Interviewer: How does an antibody grip a surface where charged arginines lie beside nonpolar side chains and exposed loop backbone? That is the problem at this site on a putative plasmid stabilisation system protein from Acetobacteraceae.

The target sequence is: MELIYEPAALRDLKGLPKADAKRIMEALRLVVDRYPQRQSFVTEMQGAPGYWRLRKGDWRAIYRQTGTTIEVIRIGKRGEIYE

The starting antibody Fv is: VH: QVQLVQSGAEVKKPGASVKVSCKASGYTSTEYRIHWVRQAPGQGLEWMGYIDPADGKTKYHQNFKDRVTMTRDTSISTAYMELSRLRSDDTAVYYCARELDGDGVRDGFGYWGQGTTVTVSS VL: DIVMSQSPSSLSASVGDRVTITCKSSQSILLSYINVHLLAWYQQKPGKSPKLLIYWAKTRASGVPDRFSGSGSGTDFTLTISSLQPEDFATYYCQQIYSGSTFGQGTKLEIK

Structure prediction before any mutation:
């Protein structure tokens, strides 16, 4: 299982507090490392098959899963990430 | 089960203000935005804005931004919409509505209050 | 504002008919991150609150009969009712939620 960050997600990470960025990156690594076990902090988005939302505290990540690749699209605060 | 219960009907004179309440139950109210939508008699739906109860942030439609204030009281899971300087064309049913999913995913309004009739007459 | 133009404004049909209602946005309402259009459809009966039928242009809300379907691409969207039932006579609204929100003017579906 491969983990890829899109350029927009990398820019999003640079805008987060350092500890929060680390927490999100560790959570995404766990999704990859424990695959195919579904983690309790991720949900597949109904209406957008293959797209997933990761929740950690106030922070969210959107990623796409295609085969053996997890591609992180955006990272941001709850309520703001889809703006 | 998710429920939004609004305050009762109001009759107001031009120039007054009205404050409509929307009490949420059956879910964690701070996880979902509350939108306000009005409908004049025989007319369509008009979006007024939303409040995020988690932090009190609002977004107002430009037609209302000078006259509307949306607030919440998280201790009683209640959102409020106050419209000031009322005019006769503000006569409408006012609805509160919750997004279908949380986190502001913008998937439409899955749950609606019963509506509050506000009549503005001279 | 993004203008939502519904067509027709009203429509007469019989039970069992297939009907289509269209909605056009004045600009793109595509959320490219997850490749969905931020478009919803509602049903409203007189004296009642609106009921969500379809969200993200194509996804049926829970409990909505499968005779209701949504489609669309670009700025053109369609609600289809494949076989009208007596309870389907109502007013239908489309809604964009891409930039704030706006509704179409509504389509009144009446029994012929």
């Amino acid at each position: 299982m491969e983990l890829i960050y899109e350029p927009a997600a990398l820019r999003d990470l640079k805008g987060l507090p350092k500890a929060d960025a680390k927490r999100i990156m560790e959570a995404l690594r766990l999704v990859v490392d424990r695959y195919p076990q579904r983690q309790s902090f991720v949900t597949e988005m109904q209406g957008a098959p293959g797209y997933w939302r990761l929740r950690k505290g106030d922070w969210r990540a959107i990623y796409r899963q295609t085969g053996t690749t997890i591609e992180v699209i955006r990272i941001g605060k709850r309520g703001e990430i889809y703006e | 089960q998710v429920q939004l219960v609004q305050s009762g009907a109001e009759v107001k004179k031009p120039g007054a203000s009205v404050k409509v309440s929307c009490k949420a139950s059956g879910y964690t109210s701070t996880e979902y935005r509350i939108h306000w939508v009005r409908q004049a008699p025989g007319q369509g739906l008009e979006w007024m804005g939303y409040i995020d109860p988690a932090d009190g942030k609002t977004k107002y439609h430009q037609n209302f931004k000078d006259r509307v204030t949306m607030t919440r009281d998280t201790s009683i899971s209640t959102a409020y919409m106050e419209l000031s300087r009322l005019r006769s064309d503000d006569t409408a049913v006012y609805y509160c509505a919750r997004e279908l999913d949380g986190d502001g995913v913008r998937d439409g309004f899955g749950y609606w209050g019963q509506g509050t009739t506000v009549t503005v007459s001279s | 504002d993004i203008v939502m133009s519904q067509s027709p404004s009203s429509l007469s049909a019989s039970v069992g008919d297939r009907v289509t209602i269209t909605c056009k946005s004045s600009q793109s309402i595509l959320l490219s991150y997850i490749n969905v259009h931020l478009l919803a459809w509602y049903q409203q009966k007189p004296g009642k609150s609106p009921k969500l039928l379809i969200y993200w242009a194509k996804t049926r809300a829970s409990g909505v009969p499968d005779r209701f379907s949504g489609s669309g691409s670009g700025t053109d969207f369609t609600l289809t009712i494949s076989s009208l039932q007596p309870e389907d006579f109502a007013t239908y609204y489309c809604q964009q939620i891409y930039s704030g929100s706006t509704f179409g003017q509504g389509t009144k579906l009446e029994i012929k």

Designer: Charges and backbone groups need partners to replace the water they lose, while nonpolar surfaces need a matching shape. Every structure and binding effect here comes from a prediction model, so each is a plausible estimate rather than a measurement. HC and LC mark the binder's heavy and light chain residues, numbered sequentially along each chain.

Interviewer: What does HC D103Y do in CDR-H3?

Designer: It is expected to reduce affinity greatly. The aspartate forms salt bridges with target R53, R55 and R60, and its backbone hydrogen-bonds to that of target G79. The mutant cannot be placed reliably on the target, probably because a bulky, neutral ring suits this arginine cluster poorly.

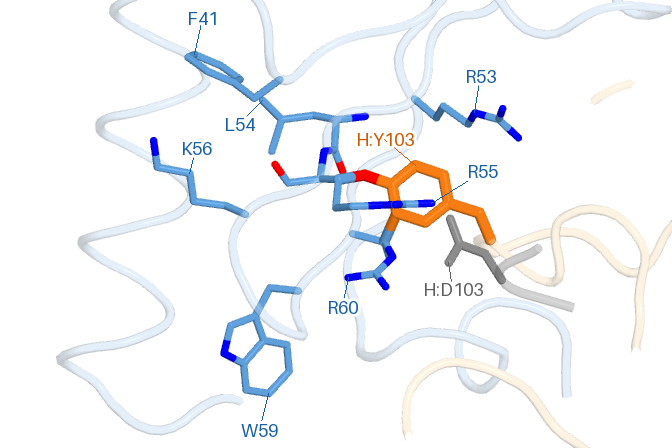
HC D103Y is shown with target residues including R53, R55 and R60, with the old side chain gray, the new one orange and the target blue. Here and below, any dashes link polar atoms that lie close in one sampled model; the text follows the consensus of the predictions, so the two can differ.

Interviewer: And LC V36S, in CDR-L1?

Designer: This mutant is a poorer predicted binder. Both side chains only graze target G47 and A48, and HC D103 even gains a salt bridge to target R78, so the contacts do not explain the loss.

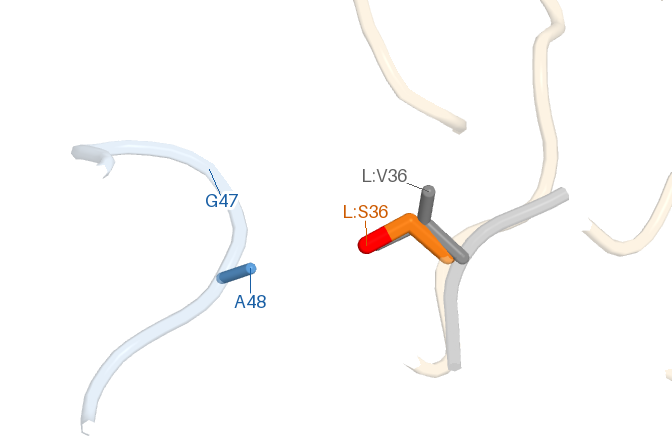
LC V36S is shown beside target G47 and A48.

Interviewer: How about LC Y33W in the same loop?

Designer: Predicted affinity is about the same, so the parent sequence stays. The tyrosine rests against target I73 and R74. Tryptophan also reaches target I62, with no evident benefit.

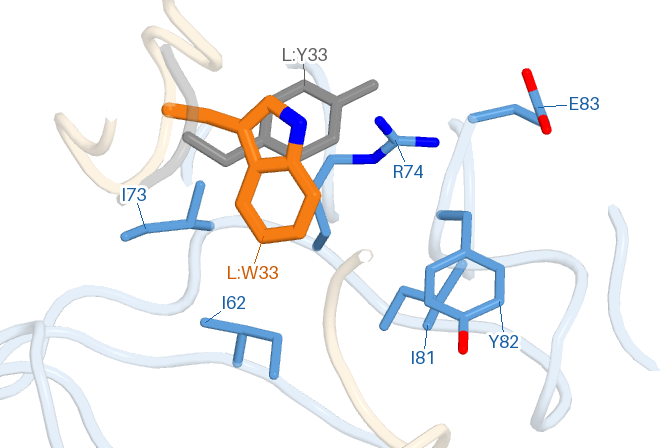
LC Y33W is shown with target I62, I73, R74 and Y82.

Interviewer: What about LC Y33L?

Designer: It is predicted to bind more tightly, and becomes the parent sequence. Leucine keeps the contacts with target I73 and R74 and adds target I62 and Y82. Nearby, LC I34 gains contact with target A48, although HC D52 loses its salt bridge to target R78. A branched aliphatic side chain may fit this largely nonpolar patch better than either aromatic one.

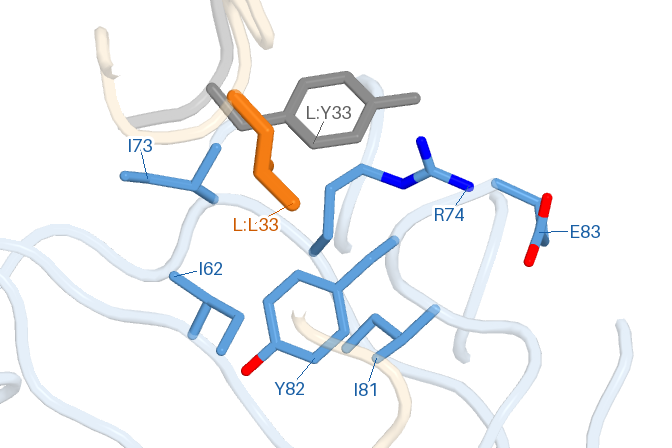
LC Y33L is shown among target I62, I73, R74 and Y82.

Interviewer: What happens with HC D52E, in CDR-H2?

Designer: Predicted binding hardly changes, and the mutation is not kept. In this parent sequence the aspartate only brushes target R78. The longer glutamate skims target R78 and G79 without engaging either firmly.

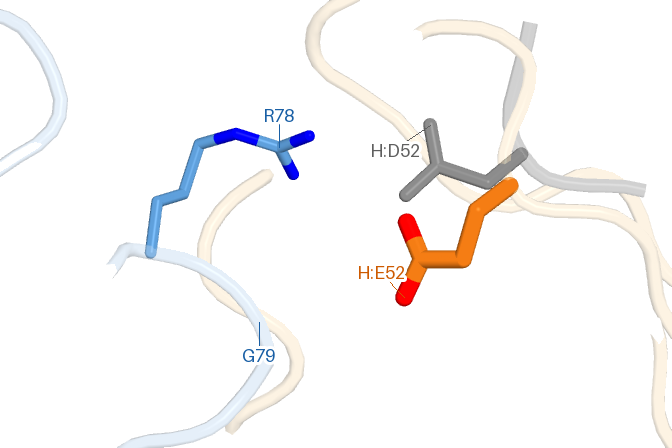
HC D52E is shown near target R78 and G79.

Interviewer: And LC W56N, in CDR-L2?

Designer: Predicted affinity decreases sharply. Tryptophan lies against target G47, whereas asparagine hydrogen-bonds to that residue's backbone. Elsewhere, HC D52 and HC D103 gain salt bridges to target R78, while HC D101 loses one to target R55. Glycine leaves the backbone open to a broad ring, and a small polar group apparently cannot replace that cover.

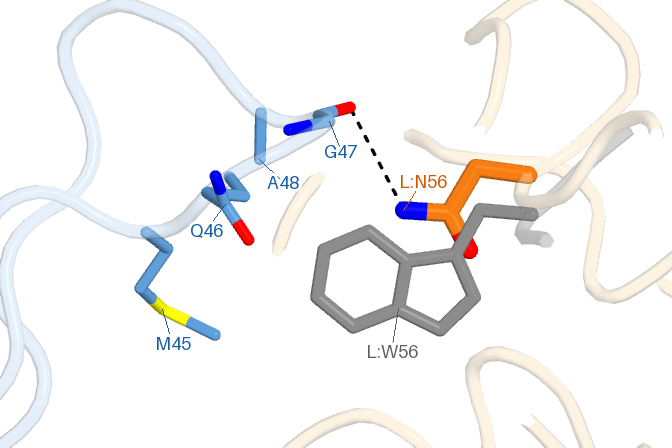
LC W56N is shown with target M45, Q46, G47 and A48.

Interviewer: What about HC R106L/LC Y55T, in CDR-H3 and the light chain framework?

Designer: The pair is expected to hurt binding badly. HC R106 hydrogen-bonds to the backbone of target Y82, and LC Y55 lightly touches target Q46. Neither replacement keeps a lasting contact, and gains elsewhere, such as LC W56 against target M45, do not compensate. The lost hydrogen bond may matter, but the two effects cannot be separated.

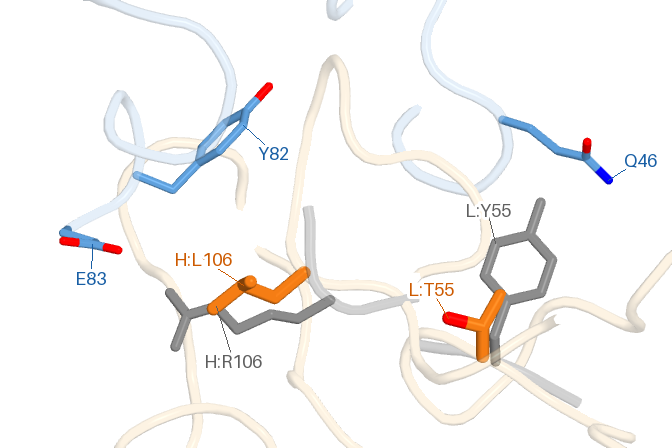
HC R106L/LC Y55T is shown with target Q46, Y82 and E83.

Interviewer: How does HC D101Y fare in CDR-H3?

Designer: It is expected to leave affinity much as it is, and is not adopted. Salt bridges to target R53 and R55 give way to a hydrogen bond with target Q46, while HC D52 regains its bridge to target R78. This charge seems replaceable, perhaps because the new contacts offset its loss.

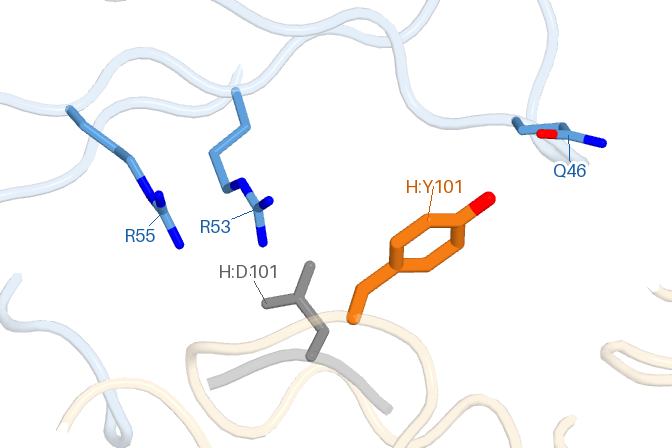
HC D101Y is shown with target Q46, R53 and R55.

Interviewer: And HC D103I/LC I34Y, in CDR-H3 and CDR-L1?

Designer: That is a far poorer predicted binder. In the parent sequence, HC D103 pairs with target R53, R55 and R60, and LC I34 nestles against target M45, A48 and Y51. The mutant has no dependable bound arrangement. Losing the aspartate is a likely cause, given HC D103Y, but the LC mutation may contribute.

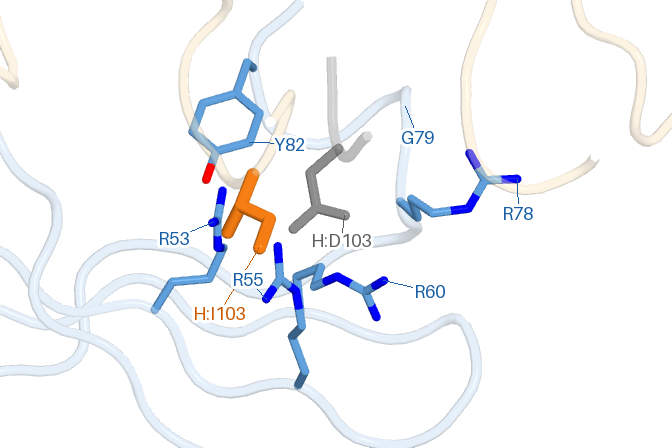
HC D103I is laid onto the parent sequence's pose, with target R53, R55, R60 and R78.

Interviewer: What comes of HC E31D/LC L33P, in CDR-H1 and CDR-L1?

Designer: It is predicted to bind much more weakly. Either acid at HC 31 makes a backbone hydrogen bond to target R78. Proline, however, gives up the leucine's packing and merely grazes target Y51 and I73, while LC I34 loses target A48. That suggests the nonpolar patch is the problem, though neither mutation is seen alone.

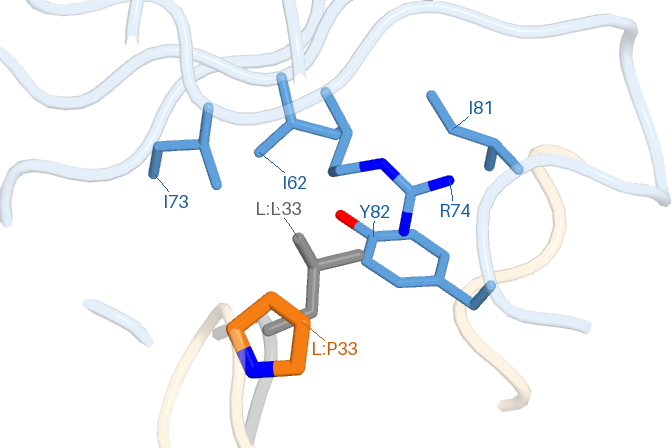
LC L33P is shown with target I62, I73, R74 and Y82.

Interviewer: What about HC G102P, in CDR-H3?

Designer: Predicted affinity increases, making this the parent sequence. Glycine has only a glancing contact with target R78, as proline does with target R53. Around it, HC E31 gains a salt bridge to target R55, and HC D52 and HC D103 gain bridges to target R78, although HC D101 loses its bridge to target R55. Proline restricts the backbone, so it may hold the loop in a shape that suits these pairings.

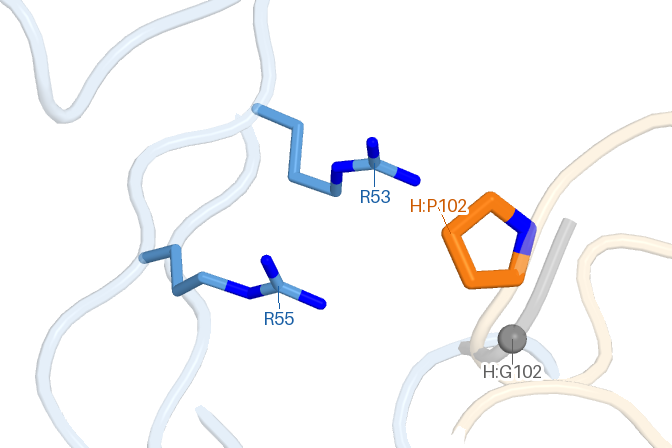
HC G102P is shown beside target R53 and R55.

Interviewer: And HC R106K, further along that loop?

Designer: The mutant is a comparable predicted binder, so arginine stays. Its hydrogen bond to the backbone of target Y82 is exchanged for a lysine salt bridge to target E83, apparently an even trade.

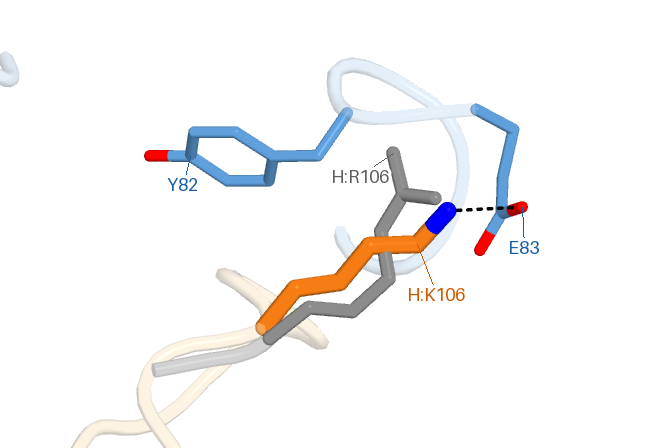
HC R106K is shown with target Y82 and E83.

Interviewer: What does HC V105Y do next door?

Designer: It is expected to reduce affinity substantially. Valine sits against target Y82. Tyrosine keeps that contact, adds target M45 and R53, and hydrogen-bonds to the latter. But HC E31 loses its bridge to target R55, and HC D103 loses both its bridge to target R78 and its backbone bond to target G79. The extra bulk probably disturbs the surrounding polar network.

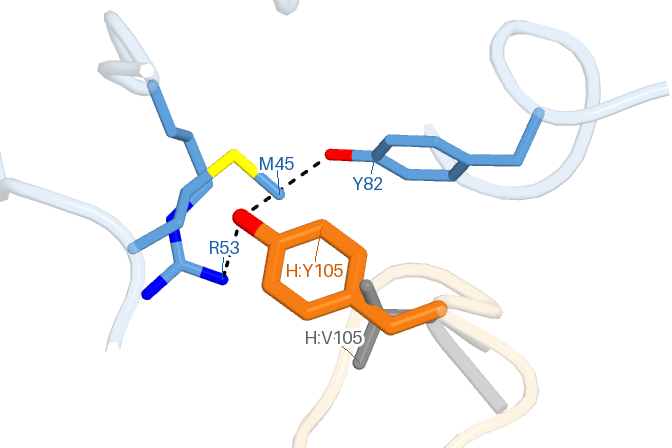
HC V105Y is shown with target M45, R53 and Y82.

Interviewer: And HC V105P?

Designer: Predicted affinity decreases steeply. Proline still meets target Y82, but HC D103 shifts from target R78 toward target R53 and Y82, and HC R33 loses its hydrogen bond to target G79. As with tyrosine, the cost seems to fall on other residues, here perhaps through altered backbone geometry.

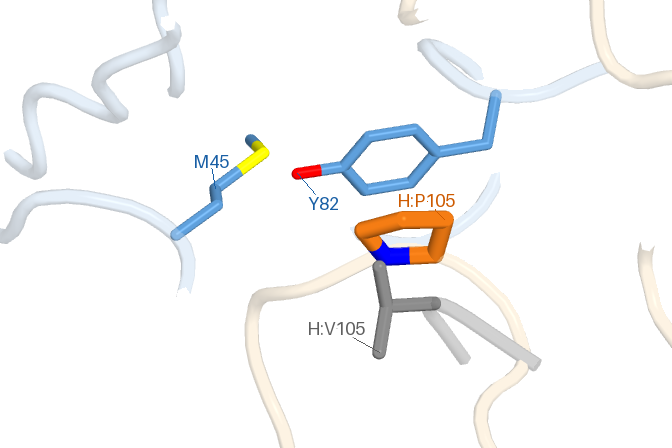
HC V105P is shown near target M45 and Y82.

Interviewer: How about HC R33Y/LC I97L, in CDR-H1 and CDR-L3?

Designer: Together they are expected to enhance affinity, and both enter the parent sequence. Tyrosine keeps the arginine's hydrogen bond to the backbone of target G79 but gives up its salt bridge to target E83. HC K57 gains a bond to that same backbone as HC D103 loses one, and HC P102 settles against target R53. Removing a positive charge near so many target arginines may help. Neither residue at LC 97 touches the target consistently, but an indirect effect is possible, so the credit belongs to the pair.

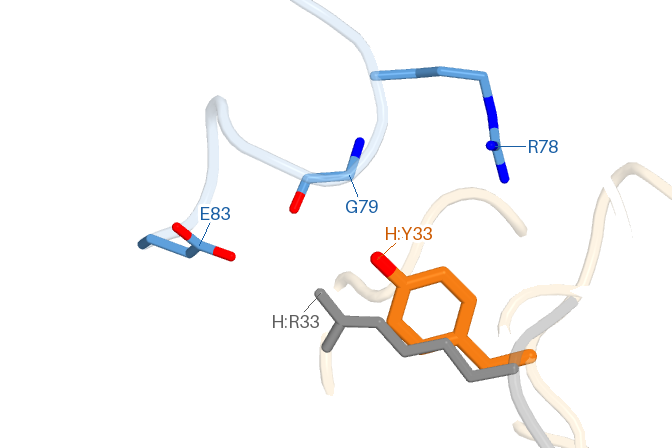
HC R33Y is shown with target R78, G79 and E83.

Interviewer: What happens with HC D55S, in CDR-H2?

Designer: No real change in affinity is predicted, and the parent sequence stands. Neither side chain makes a persistent contact with the target.

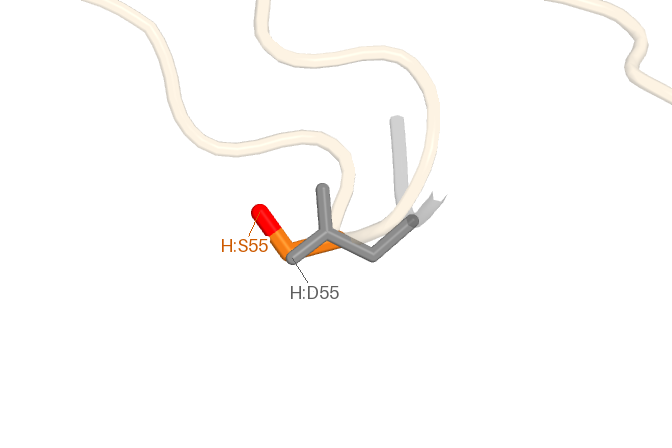
HC D55S is shown with no target residue close enough to draw.

Interviewer: And HC V105P/R106K together?

Designer: This mutant is predicted to bind far more weakly. Proline adds target M45 to the valine's contact with target Y82, and lysine again trades the backbone bond for a bridge to target E83. Although HC D103 gains contacts, HC Y33 and HC K57 lose their bonds to target G79, and HC P102 leaves target R53. The single mutants on the earlier parent sequence point to proline as the likelier cause.

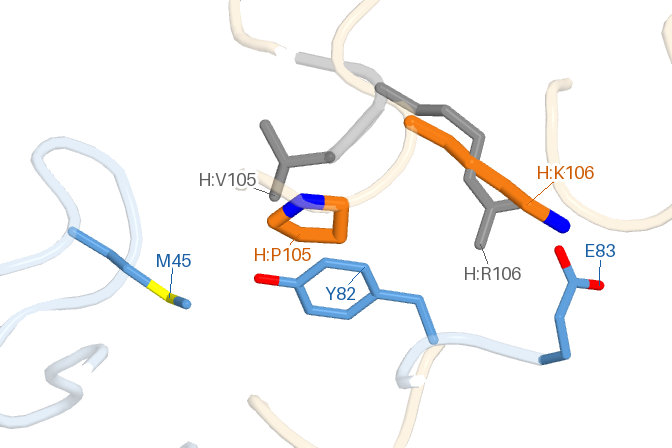
HC V105P/R106K is shown with target M45, Y82 and E83.

Interviewer: Which design comes out best overall?

Designer: The one carrying HC R33Y/G102P and LC Y33L/I97L. It is a far better predicted binder than the start, with a confidently modelled interface.

Its sequence is: VH: QVQLVQSGAEVKKPGASVKVSCKASGYTSTEYYIHWVRQAPGQGLEWMGYIDPADGKTKYHQNFKDRVTMTRDTSISTAYMELSRLRSDDTAVYYCARELDPDGVRDGFGYWGQGTTVTVSS VL: DIVMSQSPSSLSASVGDRVTITCKSSQSILLSLINVHLLAWYQQKPGKSPKLLIYWAKTRASGVPDRFSGSGSGTDFTLTISSLQPEDFATYYCQQLYSGSTFGQGTKLEIK

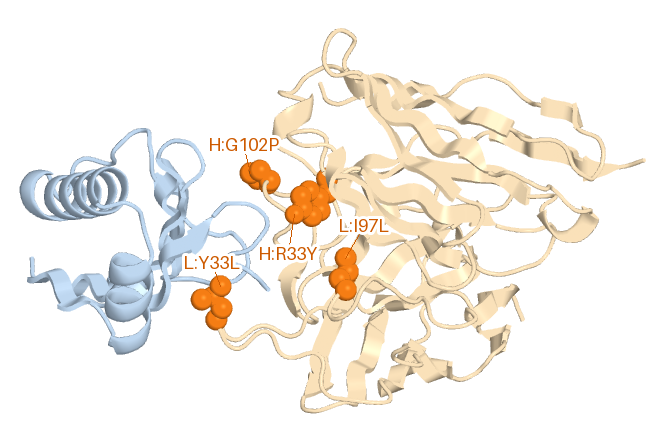
The whole final complex is shown with the target pale blue, the binder pale orange and the side chains that differ from the start as orange spheres.

Interviewer: So what does this target want from a binder?

Designer: The predictions favor acids facing its arginines, above all HC D103, which ends up paired with target R60 and R78. HC E31 and HC D52 add bridges to target R55 and R78, respectively. In CDR-H3 they favor proline at HC 102, compact valine at HC 105 and a long, positive side chain at HC 106. Hydrogen bonds from HC Y33 and HC K57 serve the backbone of target G79, though that tyrosine is only seen together with LC L97.

On the nonpolar surfaces, they favor leucine at LC 33 against target I62, I73 and Y82, a broad ring at LC 56 over target G47, and valine over serine at LC 36, with LC I34 covering target M45, A48 and Y51. They argue against replacing HC D103 with a neutral, bulky residue, making LC W56 small and polar, or putting tyrosine or proline at HC 105, and less certainly against proline at LC 33. Extra contacts at one position are not expected to help if they dislodge important ones nearby.